# Side-chain replacements in a minibinder against a Cro/CI family regulator

Target, a Cro/CI family transcriptional regulator from Burkholderiales: MKHPIEKAAEIAGSEKALADWLGVTKAAVWQWKQEGRQPPIEHCPVIEKKTGGVVSRRELRPNDWAQIWPELVPLGQQELPNV

Starting design, a 92-residue helical minibinder: MSEEQKKLVERVKKLIENREEAFEGLERLLEKADDLDDLKYFLKILERSLESRKFLIEKYIKDPKEYAELKRKIEFDEKRIKRYKKKIEAKQ

A model of the two together, with the target as the first chain:
Amino acid sequence: MKHPIEKAAEIAGSEKALADWLGVTKAAVWQWKQEGRQPPIEHCPVIEKKTGGVVSRRELRPNDWAQIWPELVPLGQQELPNV
Amino acid sequence: MSEEQKKLVERVKKLIENREEAFEGLERLLEKADDLDDLKYFLKILERSLESRKFLIEKYIKDPKEYAELKRKIEFDEKRIKRYKKKIEAKQ
Repeated sequence: MKHPIEKAAEIAGSEKALADWLGVTKAAVWQWKQEGRQPPIEHCPVIEKKTGGVVSRRELRPNDWAQIWPELVPLGQQELPNV
Repeated sequence: MSEEQKKLVERVKKLIENREEAFEGLERLLEKADDLDDLKYFLKILERSLESRKFLIEKYIKDPKEYAELKRKIEFDEKRIKRYKKKIEAKQ
């Protein structure tokens, strides 16, 4: 399965191009692909927009997107019960 | 307040904190943005984050001191959003 950062880099043209989009180093982009790593929260909407939605905020942060972006949480998947 | 309700409130406060962090991070990038389409796109995300935090505070935060602290941050962020809306209007 292709890493979402790899998909974003392909769309941008290279890892350097992706880094330029975000104003970060190529090394930072490389680190986000490593086990247990992920892009910082603030860069995820930029990646989503610049890739035209092909790379989503949900797939960039699969373990915590619902806690970060409320508009992405579908009905029936709310983290908090209605109590 | 029951133990279950205390646990719920703690989960709500963590959720608010995560969304405050997300707001602050994106807001810093928005300060540097000059493209009108980017400004509109990212502002929508900031507005949704803010509206969610307001909902959570009103529904779940009963302690007056905690409410006041969280509300103060909401009011600060509302002023930031108004500033960006004026920037967008000036560019149109």

The site comprised a target helix bearing P45, V46 and K49, a second patch from A66 to E71, and the C-terminal tail. The binder faced it with its first two helices. All structures were computed, so every effect on binding is a prediction rather than a measurement. Each round was compared with the best design so far, termed the parent.

## Round 1: L15Q/R19L

The L15Q/R19L variant's predicted engagement with the target faded sharply. In the parent's first helix, L15 lay against target Q67 and L80, while R19 hydrogen-bonded to the backbone of target A66 and Q67. The variant could not be placed reliably, perhaps because it sacrificed both nonpolar packing and hydrogen bonds.

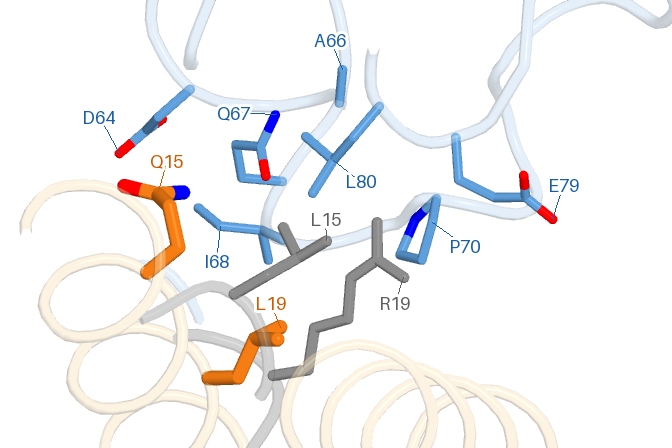
L15Q/R19L near target A66, Q67 and L80, with old side chains gray, new ones orange and target residues blue. Throughout, dashed lines are the polar contacts of just the one model drawn; the text follows the consensus of the predictions, so the two can differ.

## Round 2: A22L/K87M

With A22L/K87M, the modelled binder held the target far more firmly and became the parent. In helix 1, A22 had only grazed target I41 and I68, whereas leucine packed against target I68 and W69. Position 87, in helix 3, made no lasting contact either way. The binder also shifted, losing R19's backbone bonds and bringing R28 against target E42. Better hydrophobic packing at position 22 is the likeliest explanation, although neither replacement was tested alone.

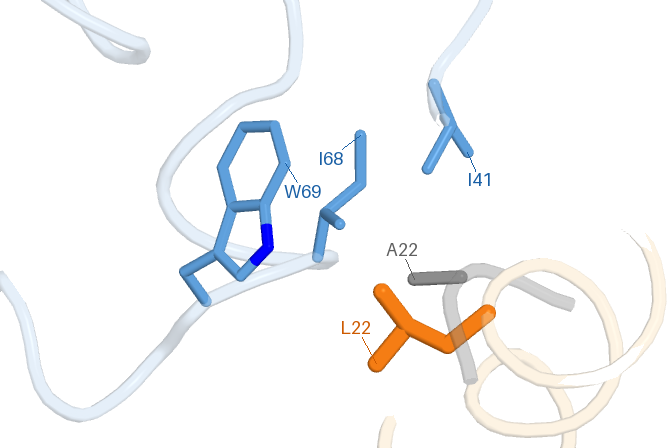
A22L beside target I41, I68 and W69.

## Round 3: N18G/S52H

As a pair, N18G/S52H appeared binding-neutral in the prediction and was not kept. Glycine removed a glancing contact between helix 1 and target Q67. In helix 2, histidine gave up serine's hydrogen bond to the target E71 backbone but added packing against target P70, possibly an even exchange.

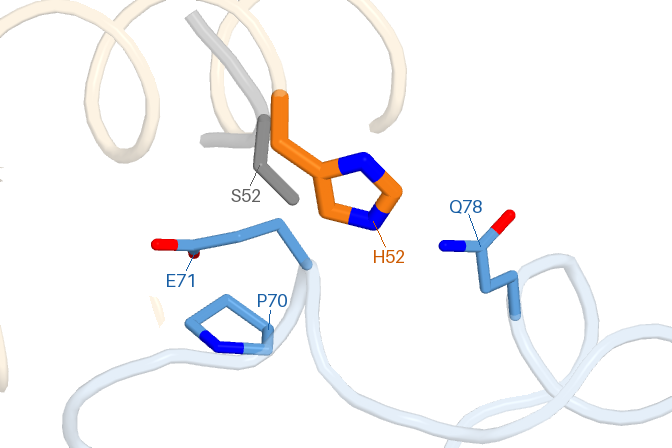
S52H near target P70, E71 and Q78.

## Round 4: E10L/S52A

In predicted binding, E10L/S52A made the binder superior to the parent, and both replacements were carried forward. Position 10 in helix 1 stayed clear of the target. Alanine lost the same hydrogen bond as histidine had and likewise rested against target P70 and E71. Its small size and preference for helices may have helped, but the contacts alone did not explain the gain.

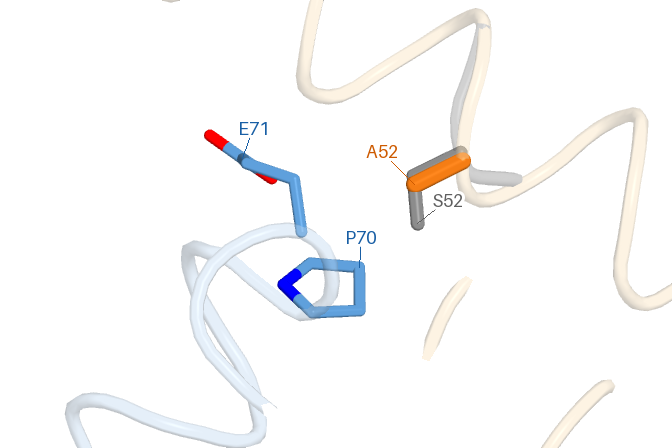
S52A beside target P70 and E71.

## Round 5: L26T/D37E

Engagement was expected to weaken with L26T/D37E, which was discarded. Binder position 26 had no steady target contact before or after, and position 37 lost only a marginal one with target K49. The cause may have been internal, since β-branched threonine suits a helix less well than leucine.

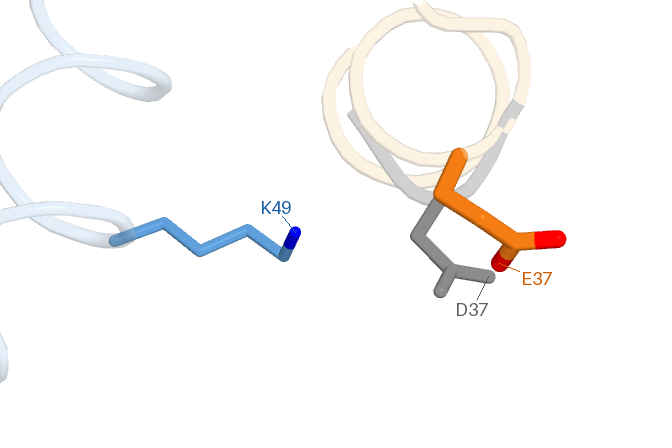
D37E near target K49.

## Round 6: S49N/R53M

With S49N/R53M, the binder was predicted to hold the target far less firmly, and the parent stood. In helix 2, asparagine preserved serine's hydrogen bonds to target E71 and the I68 backbone. Methionine, however, lost arginine's bonds to the backbone of target Q67 and I68 and scarcely reached target P70. Its lack of side-chain donors plausibly explains the decline.

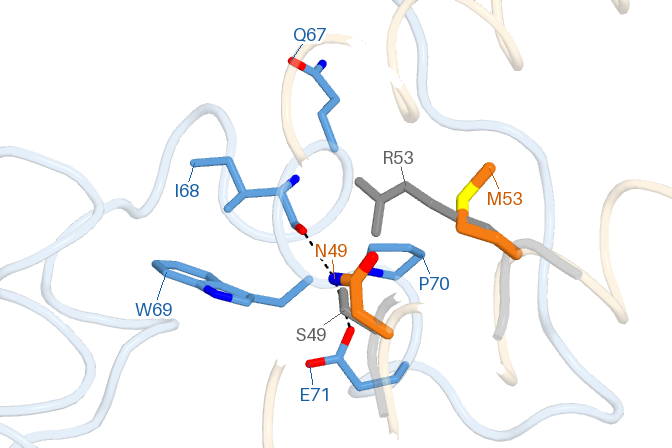
S49N/R53M beside target Q67, I68, P70 and E71.

## Round 7: D37E/K65E

Taken together, D37E/K65E had little computed effect on binding and was not retained. Either acid at binder position 37 merely brushed target K49, and position 65 in helix 3 remained outside the interface. This tolerance of D37E points toward L26T as the liability in round 5.

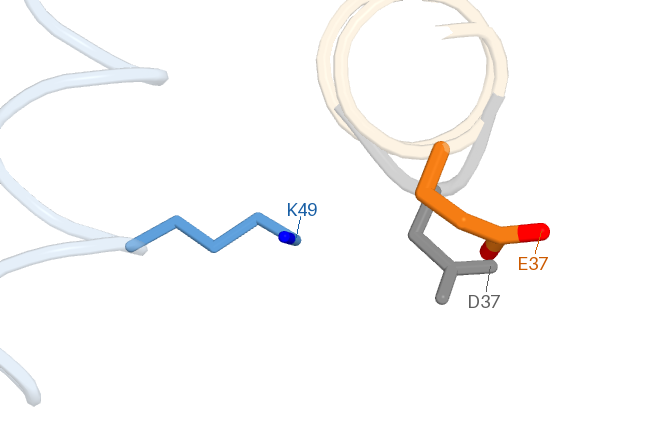
D37E shown with target K49.

## Round 8: K14R/E21L

K14R/E21L left modelled binding on par with the parent, which was retained. In helix 1, arginine gained packing and a backbone hydrogen bond at target V83, while leucine lay against target I41 as glutamate had. V83 ends the chain, and a bond to a potentially mobile terminus may be worth little.

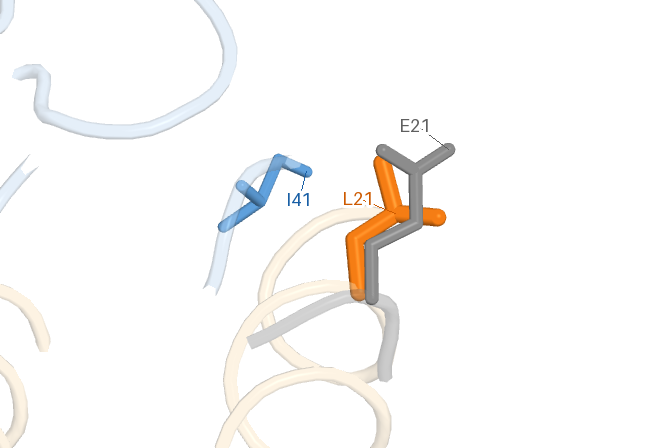
E21L beside target I41.

## Round 9: N18M/L22F

The N18M/L22F variant's predicted engagement fell steeply, and it was dropped. Methionine packed against target Q67 and I68, and phenylalanine added target I41 to leucine's partners, but binder S49 lost its bond to the target I68 backbone. Extra bulk at either position may have disturbed the neighbouring polar contacts.

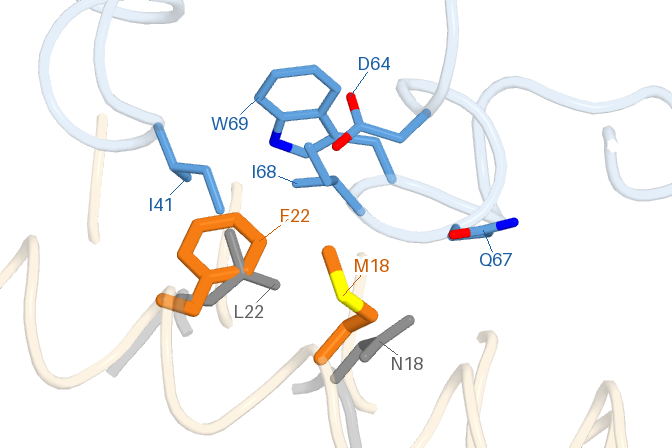
N18M/L22F near target I41, Q67, I68 and W69.

## Round 10: L8K/L29Y

With L8K/L29Y, the modelled hold on the target was much looser, and neither replacement was kept. In helix 1, position 8 moved from target E79 to L80, while tyrosine added target E42 to leucine's contact with V46. These changes did not account for so large a loss, though either leucine may have supported the binder's fold.

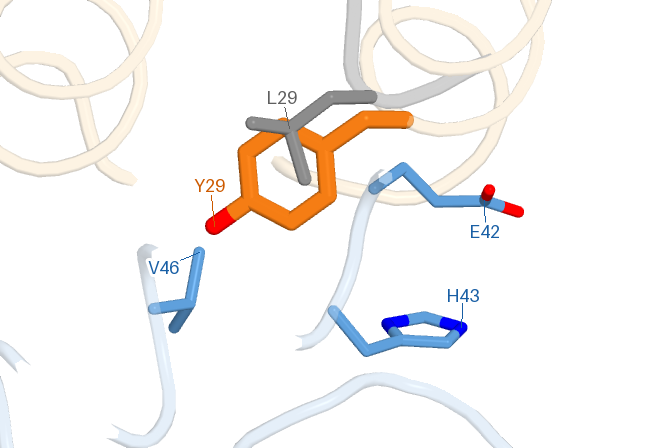
L29Y beside target E42, H43 and V46.

## Round 11: R11L/I45G

In combination, R11L/I45G was predicted to disfavor binding and was set aside. Binder R11 had hydrogen-bonded to target Q78 and the V83 backbone, whereas leucine only packed against target P81. Glycine removed isoleucine's packing against target P45 and R57 and may have loosened helix 2. Binder Y41 also lost its bond to target E48.

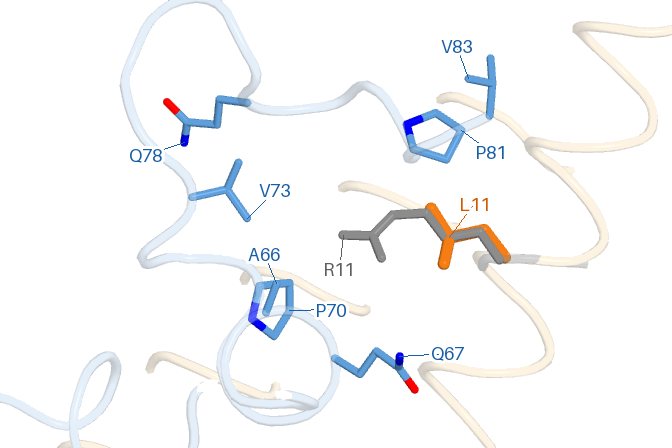
R11L near target Q78, P81 and V83.

## Round 12: N18G/E21R

In computed binding, N18G/E21R roughly matched the parent and did not replace it. Glycine again gave up a faint contact with target Q67. Arginine kept target I41, reached I68 and formed a salt bridge with D64, but also approached target R61, whose repulsion may have cancelled the benefit.

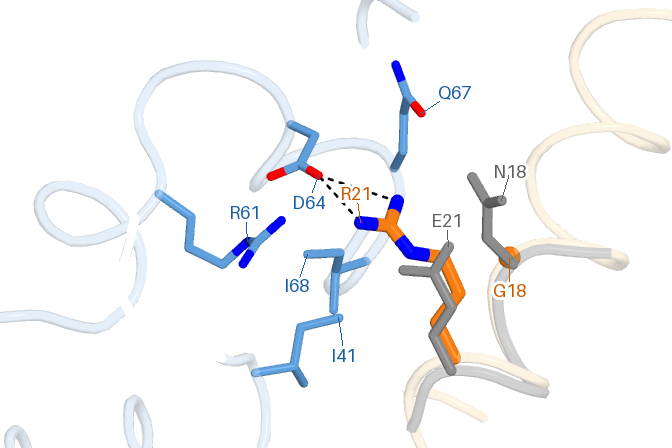
N18G/E21R near target I41, R61, D64 and Q67.

## Round 13: L15F/R53F

Predicted engagement declined greatly with L15F/R53F, so the parent remained. Binder position 15 kept target P70 and exchanged Q67 for I68. At position 53, phenylalanine lost both bonds to the target backbone, and binder S49 lost its backbone bond too. Together with round 6, this suggested that hydrophobic bulk cannot substitute for R53's donors.

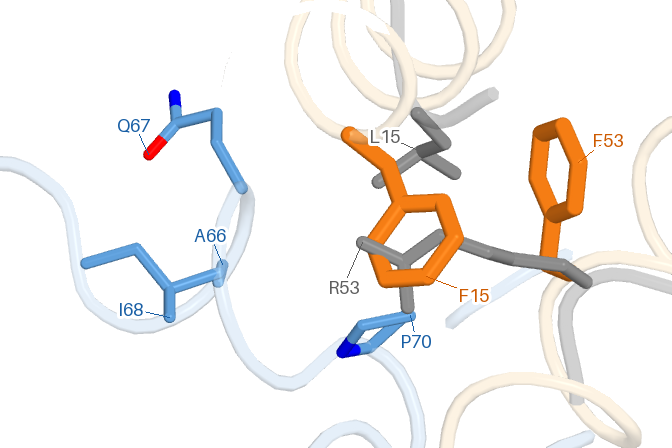
L15F/R53F beside target Q67, I68 and P70.

## Round 14: F42L/Y60F

With F42L/Y60F, the binder was expected to grip far more weakly and was discarded. In the parent's second helix, F42 spanned target I41, E42 and P45, while Y60 only skimmed target Q78 and E79. Losing the ring at position 42 is the more plausible cause, but no dependable arrangement of the complex emerged.

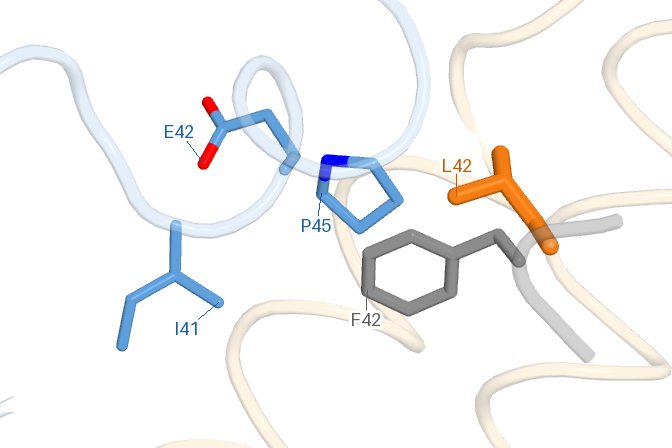
F42L, overlaid on the parent's pose, near target I41, E42 and P45.

## Round 15: L8I/Y41L

Jointly, L8I/Y41L appeared to disfavor binding in the model and was not adopted. Isoleucine lost binder L8's contact with target E79. Leucine at position 41 preserved packing against target P45 and K49 but lacked the hydroxyl that had bonded to target E48. Binder D35's salt bridge with target K50 also disappeared, so several losses may have contributed.

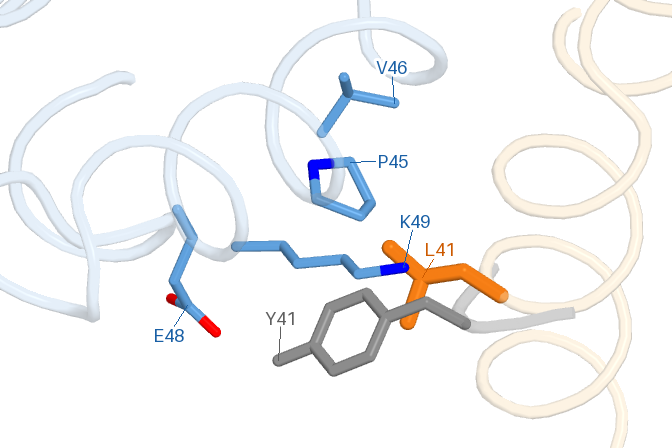
Y41L beside target P45, E48 and K49.

## Round 16: R48T/A52H

R48T/A52H made predicted binding far inferior to that of the parent, which was kept. Binder R48 had lightly touched target E71, and A52 had sat against target P70 and E71; the variant's placement was uncertain. Because histidine was tolerated in round 3, suspicion falls on threonine, perhaps through weakening helix 2, or on the combination.

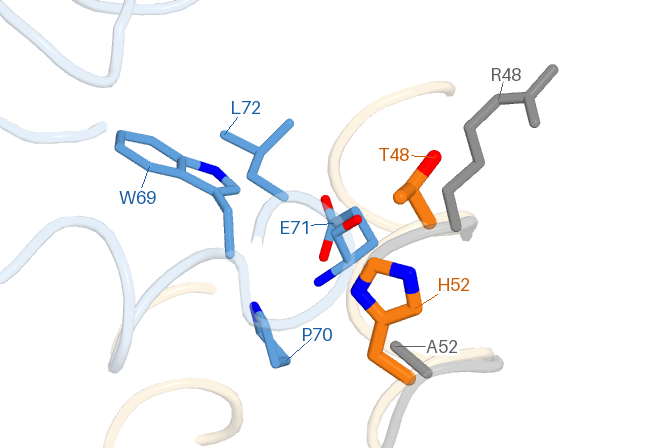
R48T/A52H, overlaid on the parent's pose, near target P70 and E71.

## Round 17: R11L/K32R

The R11L/K32R variant's modelled engagement diminished, and it was not carried forward. Leucine lay against target L80 and V83 but again forfeited arginine's hydrogen bonds to the tail. Binder position 32 stayed peripheral. The recurrence of a decline with R11L suggested that those bonds mattered, though it was never tested alone.

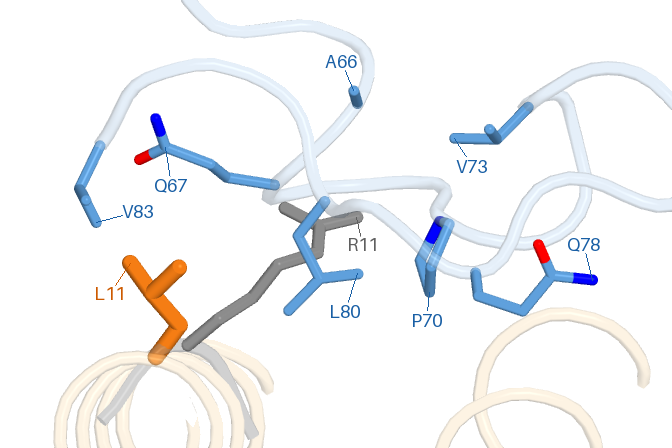
R11L beside target Q78, L80 and V83.

## Round 18: L29N/D38Y

With L29N/D38Y, the predicted hold was far weaker, and the parent stood. Binder L29 and D38 had both packed against target V46, with D38 also forming salt bridges to target K49 and K50. No reliable complex was obtained, consistent with losing nonpolar cover, a complementary charge, or both.

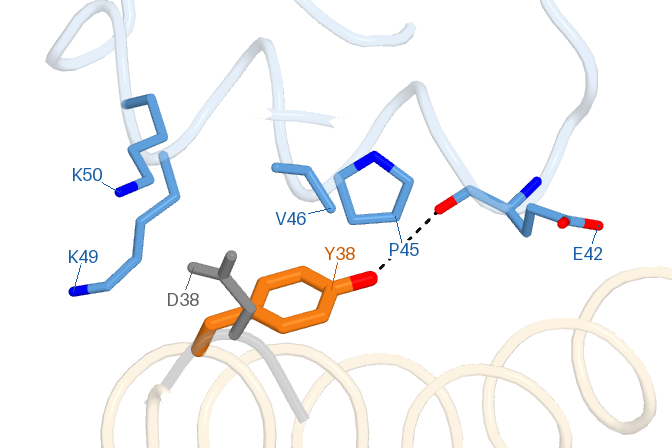
D38Y near target V46, K49 and K50.

## The final design and the target's preferences

The best design carried E10L/A22L/S52A/K87M and was predicted to bind far better than the start.

Final sequence: MSEEQKKLVLRVKKLIENREELFEGLERLLEKADDLDDLKYFLKILERSLEARKFLIEKYIKDPKEYAELKRKIEFDEKRIKRYKKMIEAKQ

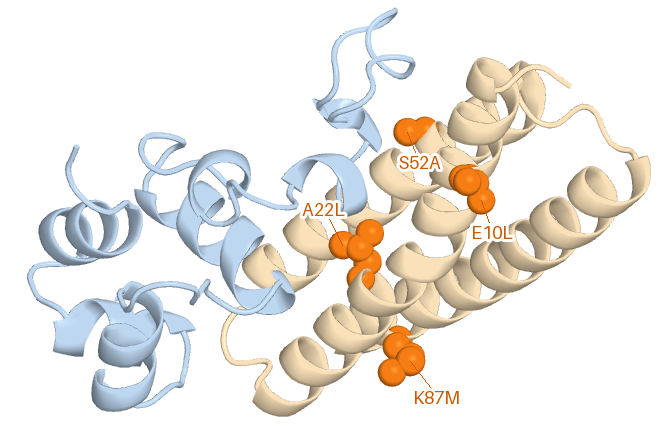
The final complex, with the target pale blue, the binder pale orange and side chains that differ from the start as orange spheres.

Because replacements came in pairs, preferences at single positions remain inferences. The predictions favor leucine at binder position 22 against target I68 and W69, and alanine at 52 beside target P70 and E71. Nearby, they favor hydrogen-bond donors: binder R53 and S49 for the target backbone around Q67 and I68, and binder R11 for the tail. Along the target helix spanning I41 to K50, they favor nonpolar packing from binder L29, F42 and I45, the Y41 hydroxyl for target E48, and an acid at 38 facing the two lysines.

The predictions argue against crowding binder positions 18 and 22 together, making 11 or 53 hydrophobic, and introducing poor helix formers at 26, 45 or 48. Additional contacts from positions 14 and 21 brought no predicted advantage.